The target is a TFIIEalpha/SarR/Rpc3 HTH domain-containing protein.

Target sequence: MKKLFVKALINVFGMDKEDAVAVARTVENVFDGKEEVEDMSIDKHVRSLFYELHRERLLKLRREEYKKKGKYIRKYYWSFNYEAIREEAYREHKEDEYRIYHRLPESAWLVHSYTT

Starting nanobody, numbered sequentially along the chain: EVQLLESGGGEVQPGGSLRLSCAASGFSVEFRLMSWYRQAPGKQREWVSTINFALRTYYAESVKGRFTISRDNAKNTLYLQMSSLRAEDTAVYYCAAIAGLGTSGDHTSPSFWDYWGQGTLVTVKP

Computed backbone of the complex, before any changes:
Amino acid sequence: MKKLFVKALINVFGMDKEDAVAVARTVENVFDGKEEVEDMSIDKHVRSLFYELHRERLLKLRREEYKKKGKYIRKYYWSFNYEAIREEAYREHKEDEYRIYHRLPESAWLVHSYTT
Amino acid sequence: EVQLLESGGGEVQPGGSLRLSCAASGFSVEFRLMSWYRQAPGKQREWVSTINFALRTYYAESVKGRFTISRDNAKNTLYLQMSSLRAEDTAVYYCAAIAGLGTSGDHTSPSFWDYWGQGTLVTVKP
Repeated sequence: MKKLFVKALINVFGMDKEDAVAVARTVENVFDGKEEVEDMSIDKHVRSLFYELHRERLLKLRREEYKKKGKYIRKYYWSFNYEAIREEAYREHKEDEYRIYHRLPESAWLVHSYTT
Repeated sequence: EVQLLESGGGEVQPGGSLRLSCAASGFSVEFRLMSWYRQAPGKQREWVSTINFALRTYYAESVKGRFTISRDNAKNTLYLQMSSLRAEDTAVYYCAAIAGLGTSGDHTSPSFWDYWGQGTLVTVKP
């Protein structure tokens, strides 16, 4: 699951692998093995990351509504969108990047350590 | 709404040191590719340094070994520690960020970056 999420981050955002691993570690630590996490329990700086991931469909947001003292209360819960993560991790342009990487002279892409 | 606010510029003697700050709002500096650029009078804006999510740092050859980019996630601030300053380092220094979570691309091109601060002037006296 973590490896697929890393691959999805690379493909969707154009992250370098080490950056995708850093993001994936942060997100998985928030979930801490749970299937869902409540939006209001997430630190502000991490929540902004969650909204960016949601915009690209990698996370899902579920609304729950109930009454308390005659008023409606809404809570929001985050979860992984495993279907979208799998789809993005296996997209064909990742194969094209792999083929390009193997065909380039090593010195060409090492000149700018972040160009791919 | 993204904002970048540079500070810490000033006048310094050759060989001196300064630390520039870039306070960010509207995103977390931890999860945003960010850089420093500079522009000397009559010259094009020039890439100085980049830091990525994993704290890997990159430097223009002209500043390597003298400048250090870093960030403080708790203060949501990017830094440039400058030492061994030379007259050719005189410029307006800008911090920059991209709009999304991407990190791949030509960081040395000004067109790569979506957000820019107003700049802070560094003057190294002759």

All structures and binding effects here are model predictions, and experiments might show something different.

What does S104G in CDR3 do to the starting design, the first baseline? It is expected to hurt greatly. Ser104 hydrogen-bonds to the target's Gly14 backbone and to Asp16, whereas the glycine candidate cannot be placed reliably on the target. Removing the side chain may leave the loop too flexible to hold its backbone against Gly14.

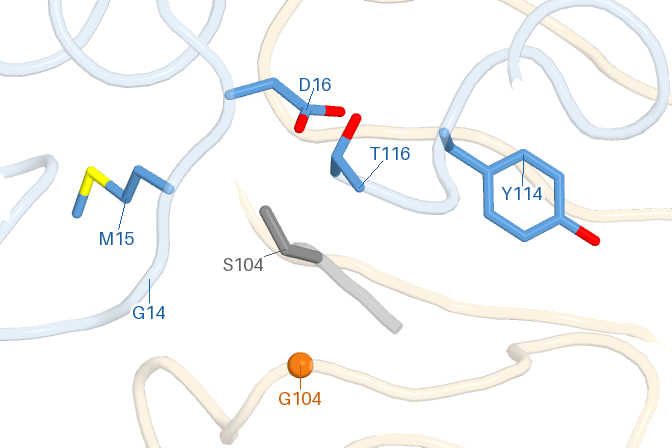
S104G is overlaid on the baseline pose near target Gly14, Met15 and Asp16, with the old residue gray, the new one orange and the target's residues blue. Dashes in these pictures mark polar contacts in a single prediction; some don't hold up in repeat predictions, and the text doesn't count them.

How does G102P, in the same loop, fare? This substitution is expected to hurt badly. Gly102 only grazes target Phe13 and Gly14, and with proline no dependable binding pose emerges. The ring probably restricts the backbone in a way this loop cannot accommodate.

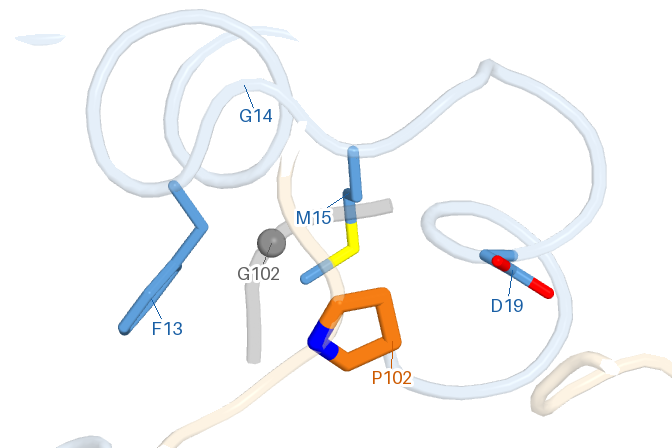
G102P is shown with target Phe13, Gly14, Met15 and Asp19.

What happens with S104V? It is expected to hurt severely. Serine's hydrogen bonds to target Gly14 and Asp16 give way to an uncertain pose. Valine branches close to the backbone, which may disturb the loop's pairing with Gly14.

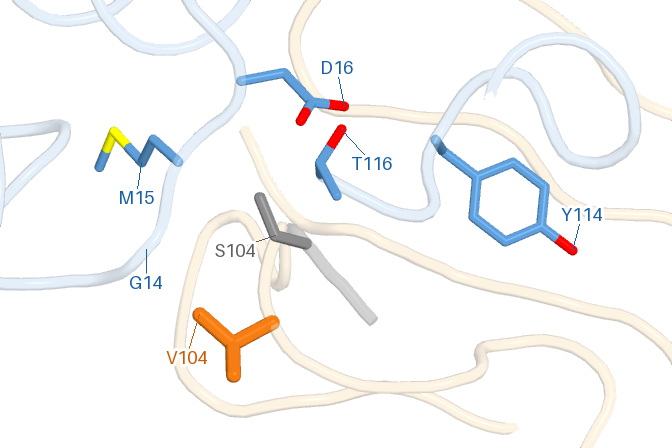
S104V is overlaid on the baseline pose beside target Gly14, Met15 and Asp16.

What is the effect of L101Q in CDR3? The candidate is expected to suffer a large loss. Leu101 rests against target Phe13, Met15, Leu49 and Glu52, a mostly hydrophobic patch, while the glutamine version has no well-defined placement. Burying a polar amide there is probably costly.

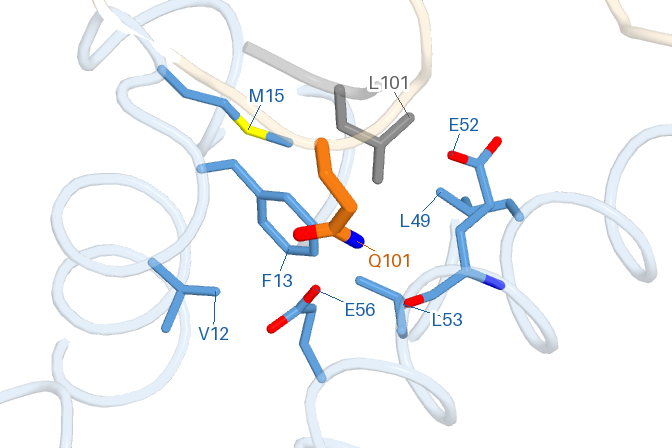
L101Q is overlaid on the baseline pose among target Phe13, Met15, Leu49 and Glu52.

How about H107L, farther along CDR3? It is expected to hurt a great deal. His107 has no consistent contact with the target, yet leucine leaves the whole pose in doubt. The contacts do not explain this result, and the starting design remains the baseline.

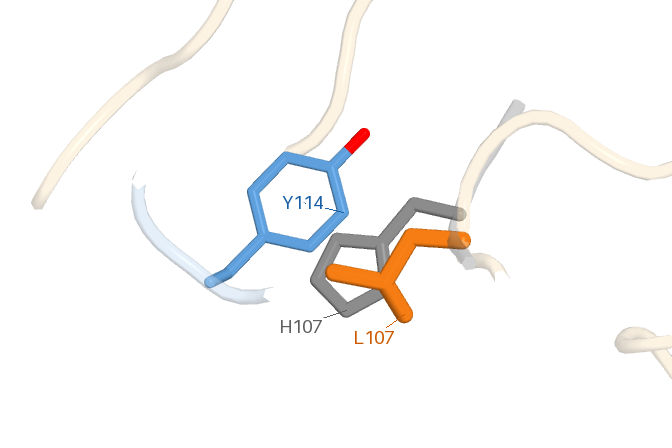
H107L is overlaid on the baseline pose near target Tyr114.

What does F53L in CDR2 do? It is expected to help greatly, and this candidate becomes the baseline. Phe53 lies against target Met15, Asp19 and Val23, with a backbone hydrogen bond to Asp19. Leu53 keeps only the bond and the packing with Asp19, but the pose shifts and the binder's Phe31 now reaches target Val46. A smaller side chain may let the nanobody settle better against the target's helices.

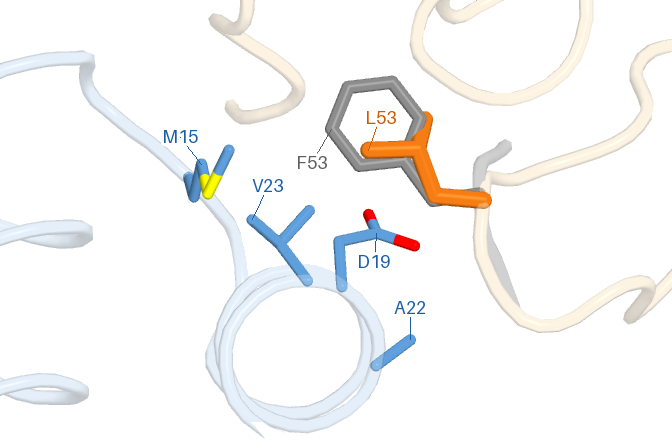
F53L is shown with target Met15, Asp19, Ala22 and Val23.

With Leu53 in place, how does S104R compare? It is expected to make little difference and is not kept. Arg104 gives up serine's hydrogen bonds to target Asp16, but preserves the backbone pairing with Gly14, packs against that residue and bonds to the backbone of Met15. The serine hydroxyl therefore seems replaceable, at least on this baseline.

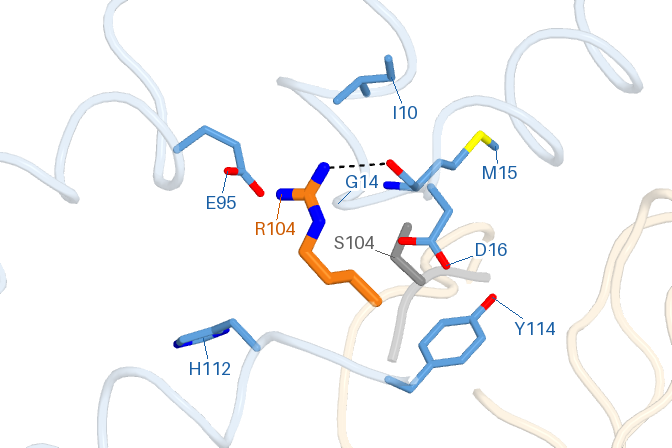
S104R is shown beside target Gly14, Met15 and Asp16.

What follows from S28Y in CDR1? This substitution is expected to help, and it joins F53L in the baseline. Ser28 touches only target His45, while Tyr28 spreads across Lys44, His45 and Ser48. The pose adjusts and the binder's Phe31 loses its contact with target Val46, but the ring's broader coverage of the helix plausibly outweighs that loss.

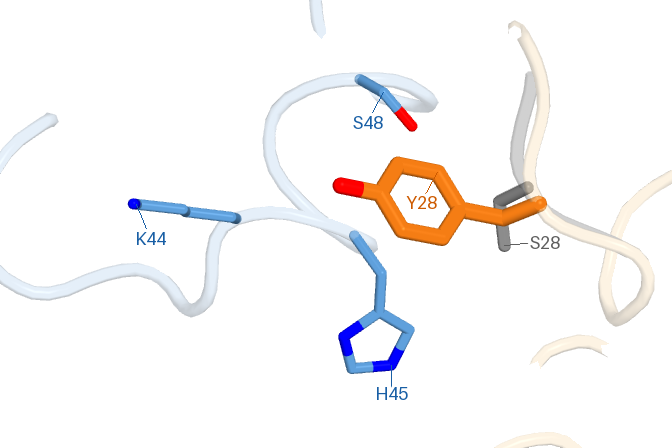
S28Y is shown with target Lys44, His45 and Ser48.

How does the design respond to L53P? Proline is expected to hurt sharply, so leucine stays. Pro53 still packs against target Asp19, but the backbone hydrogen bond disappears and the nanobody moves. Proline has no backbone NH to donate, which suggests that this bond, shared by phenylalanine and leucine, helps anchor CDR2.

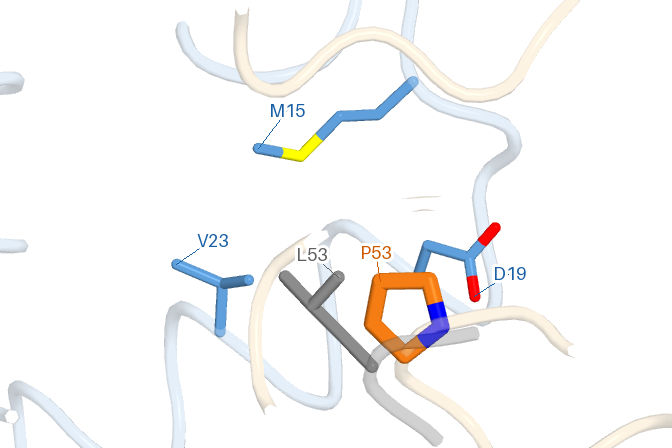
L53P is shown with target Met15, Asp19 and Val23.

What about F31V in CDR1? It is expected to hurt heavily. Phe31 packs against target Thr26, His45 and Leu49, whereas valine merely brushes Leu49. As the pose changes, the binder's Glu30 loses its hydrogen bond to target His45, and its Asn52 loses both bonding and packing with target Asp19. The large ring appears to brace the nanobody, supporting contacts well beyond its own.

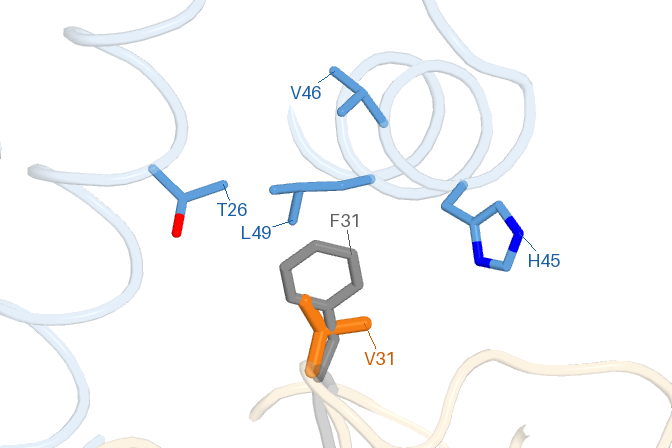
F31V is shown among target Thr26, His45, Val46 and Leu49.

Where does S104K leave the design? Predicted binding is about the same, and serine is retained. Lys104 trades the hydrogen bonds to target Asp16 for packing along Gly14, Met15 and Asp16, while keeping the backbone pairing with Gly14. Serine, arginine and lysine all support that pairing, so it may be what matters here. Glycine and valine may disrupt it, although they are tested only on the starting design.

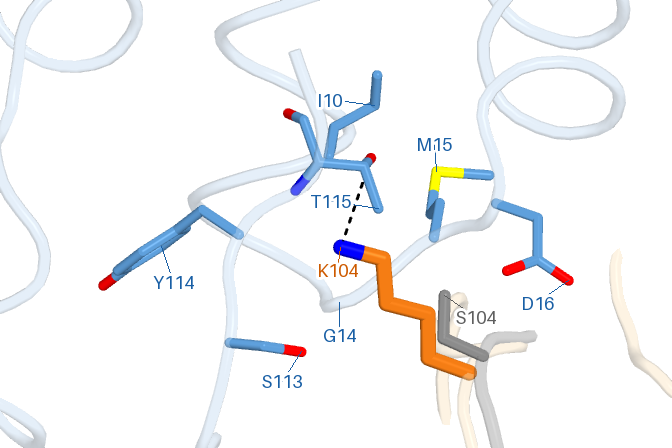
S104K is shown beside target Gly14, Met15 and Asp16.

What does R56D in CDR2 bring? It is expected to hurt greatly. Arg56 packs against target Glu18 and forms a salt bridge with it, whereas Asp56 puts a negative charge next to that carboxylate. The pose shifts and the binder's Asn52 loses its hydrogen bond to Glu18. Repulsion is the likely cause, and new packing between binder Glu30 and target His45 does not make up for it.

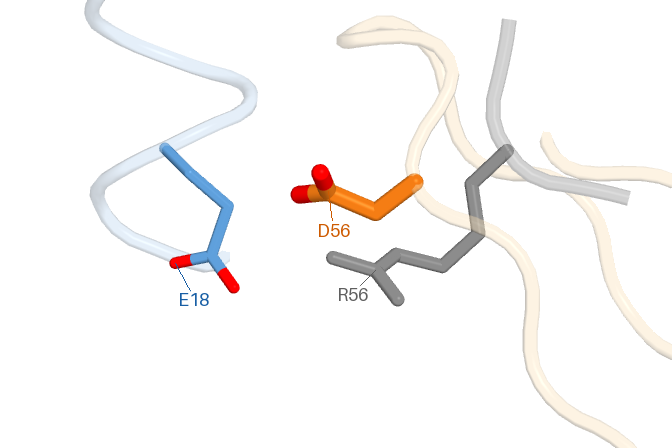
R56D is shown with target Glu18.

How does G102R in CDR3 turn out? It is expected to help, and the baseline takes it on alongside F53L and S28Y. Like glycine, Arg102 only skims target Phe13 and Gly14, and the binder's Ala54 loses a backbone hydrogen bond to target Asp19. These contacts leave the gain unexplained. The result does suggest that proline's trouble here comes from its constrained backbone, since a larger residue is accepted.

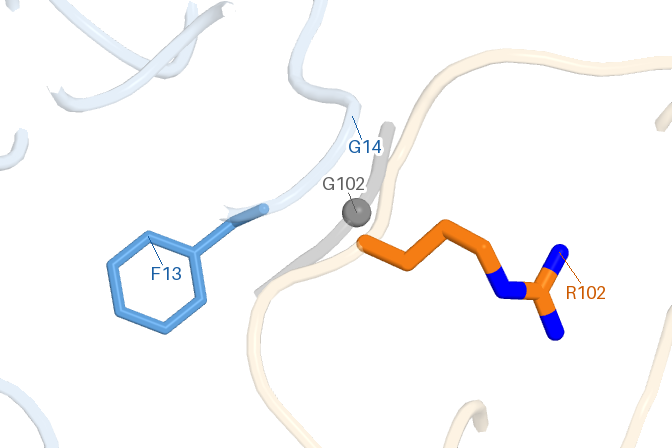
G102R is shown near target Phe13 and Gly14.

What comes of E30D in CDR1? The substitution is expected to be roughly neutral, and glutamate stays. Asp30 keeps the hydrogen bond to target His45 and also packs against it, while the binder's Phe31 loses its own contact with that histidine. Either acidic side chain seems able to serve as the partner.

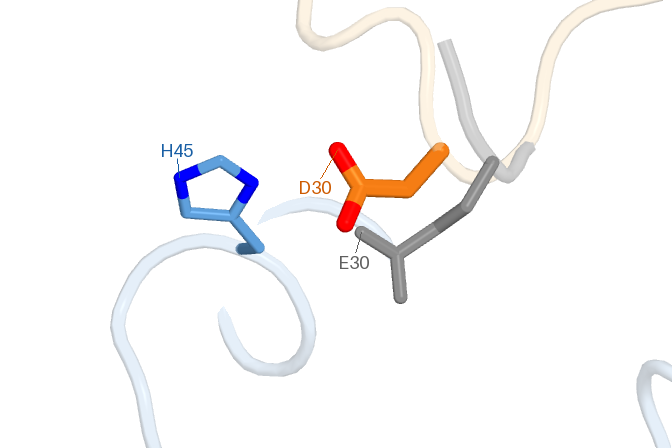
E30D is shown with target His45.

How does Y28F compare with the baseline? It is expected neither to help nor to hurt appreciably, so tyrosine remains. Phe28 covers target Lys44, His45 and Ser48 just as Tyr28 does. This points to the aromatic ring as the source of the advantage over serine, with little owed to the hydroxyl.

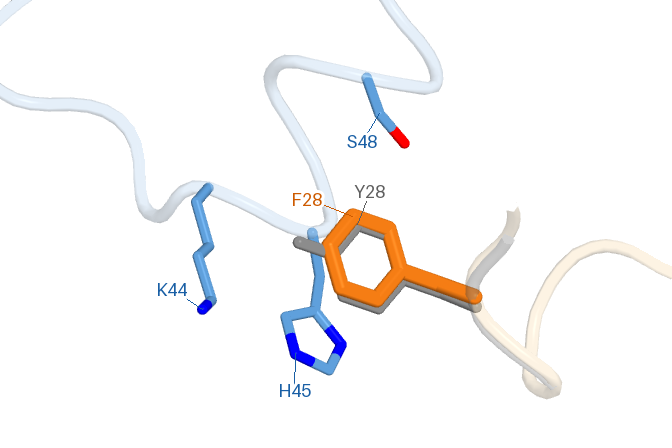
Y28F is shown with target Lys44, His45 and Ser48.

What is the effect of R56N? Little change is expected, and arginine is kept. Asn56 replaces the salt bridge and packing at target Glu18 with a hydrogen bond. The binder's Tyr58 also bonds to Glu18, and its Ala54 regains the backbone bond to target Asp19. Because asparagine resembles aspartate in size, their different outcomes suggest that negative charge is the problem here, while positive charge is optional.

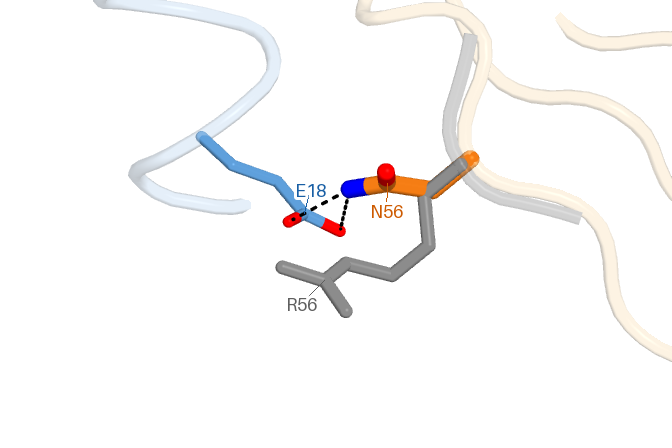
R56N is shown with target Glu18.

The best design overall carries S28Y/F53L/G102R. It is predicted to bind far better than the starting nanobody, and its interface is modelled with confidence.

Final sequence: EVQLLESGGGEVQPGGSLRLSCAASGFYVEFRLMSWYRQAPGKQREWVSTINLALRTYYAESVKGRFTISRDNAKNTLYLQMSSLRAEDTAVYYCAAIAGLRTSGDHTSPSFWDYWGQGTLVTVKP

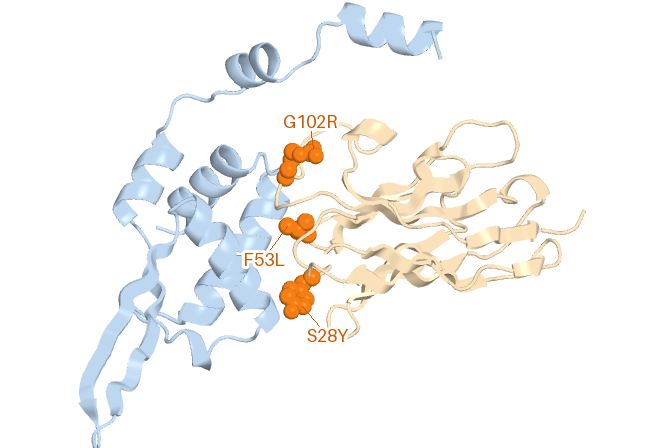
The whole final complex is shown with the target pale blue, the binder pale orange and the side chains of S28Y/F53L/G102R as orange spheres.

Against this target, the predictions favor a binder that combines hydrophobic packing with well-placed backbone hydrogen bonds. In CDR1, they favor an aromatic ring at position 28 over target Lys44, His45 and Ser48, either acidic residue at 30 beside His45, and a bulky phenylalanine at 31 against Thr26, His45, Val46 and Leu49. The binder's Arg32 adds a salt bridge to target Glu52, though no candidate tests it.

CDR2 faces the target's acidic Glu18 and Asp19, both hydrogen-bonded by binder Asn52. Here the predictions prefer leucine at 53, with its backbone free to bond, and arginine or asparagine at 56. In CDR3, they favor hydrophobic Leu101 against target Phe13 and Leu49, and backbone pairing of positions 103 and 104 with target Gly14, with serine, arginine or lysine at 104. Binder Arg102 and His107 are also preferred, for reasons the contacts do not reveal.

The predictions argue against proline at binder positions 53 or 102, a small side chain at 31, negative charge at 56, a polar amide at 101, glycine or valine at 104, and leucine at 107.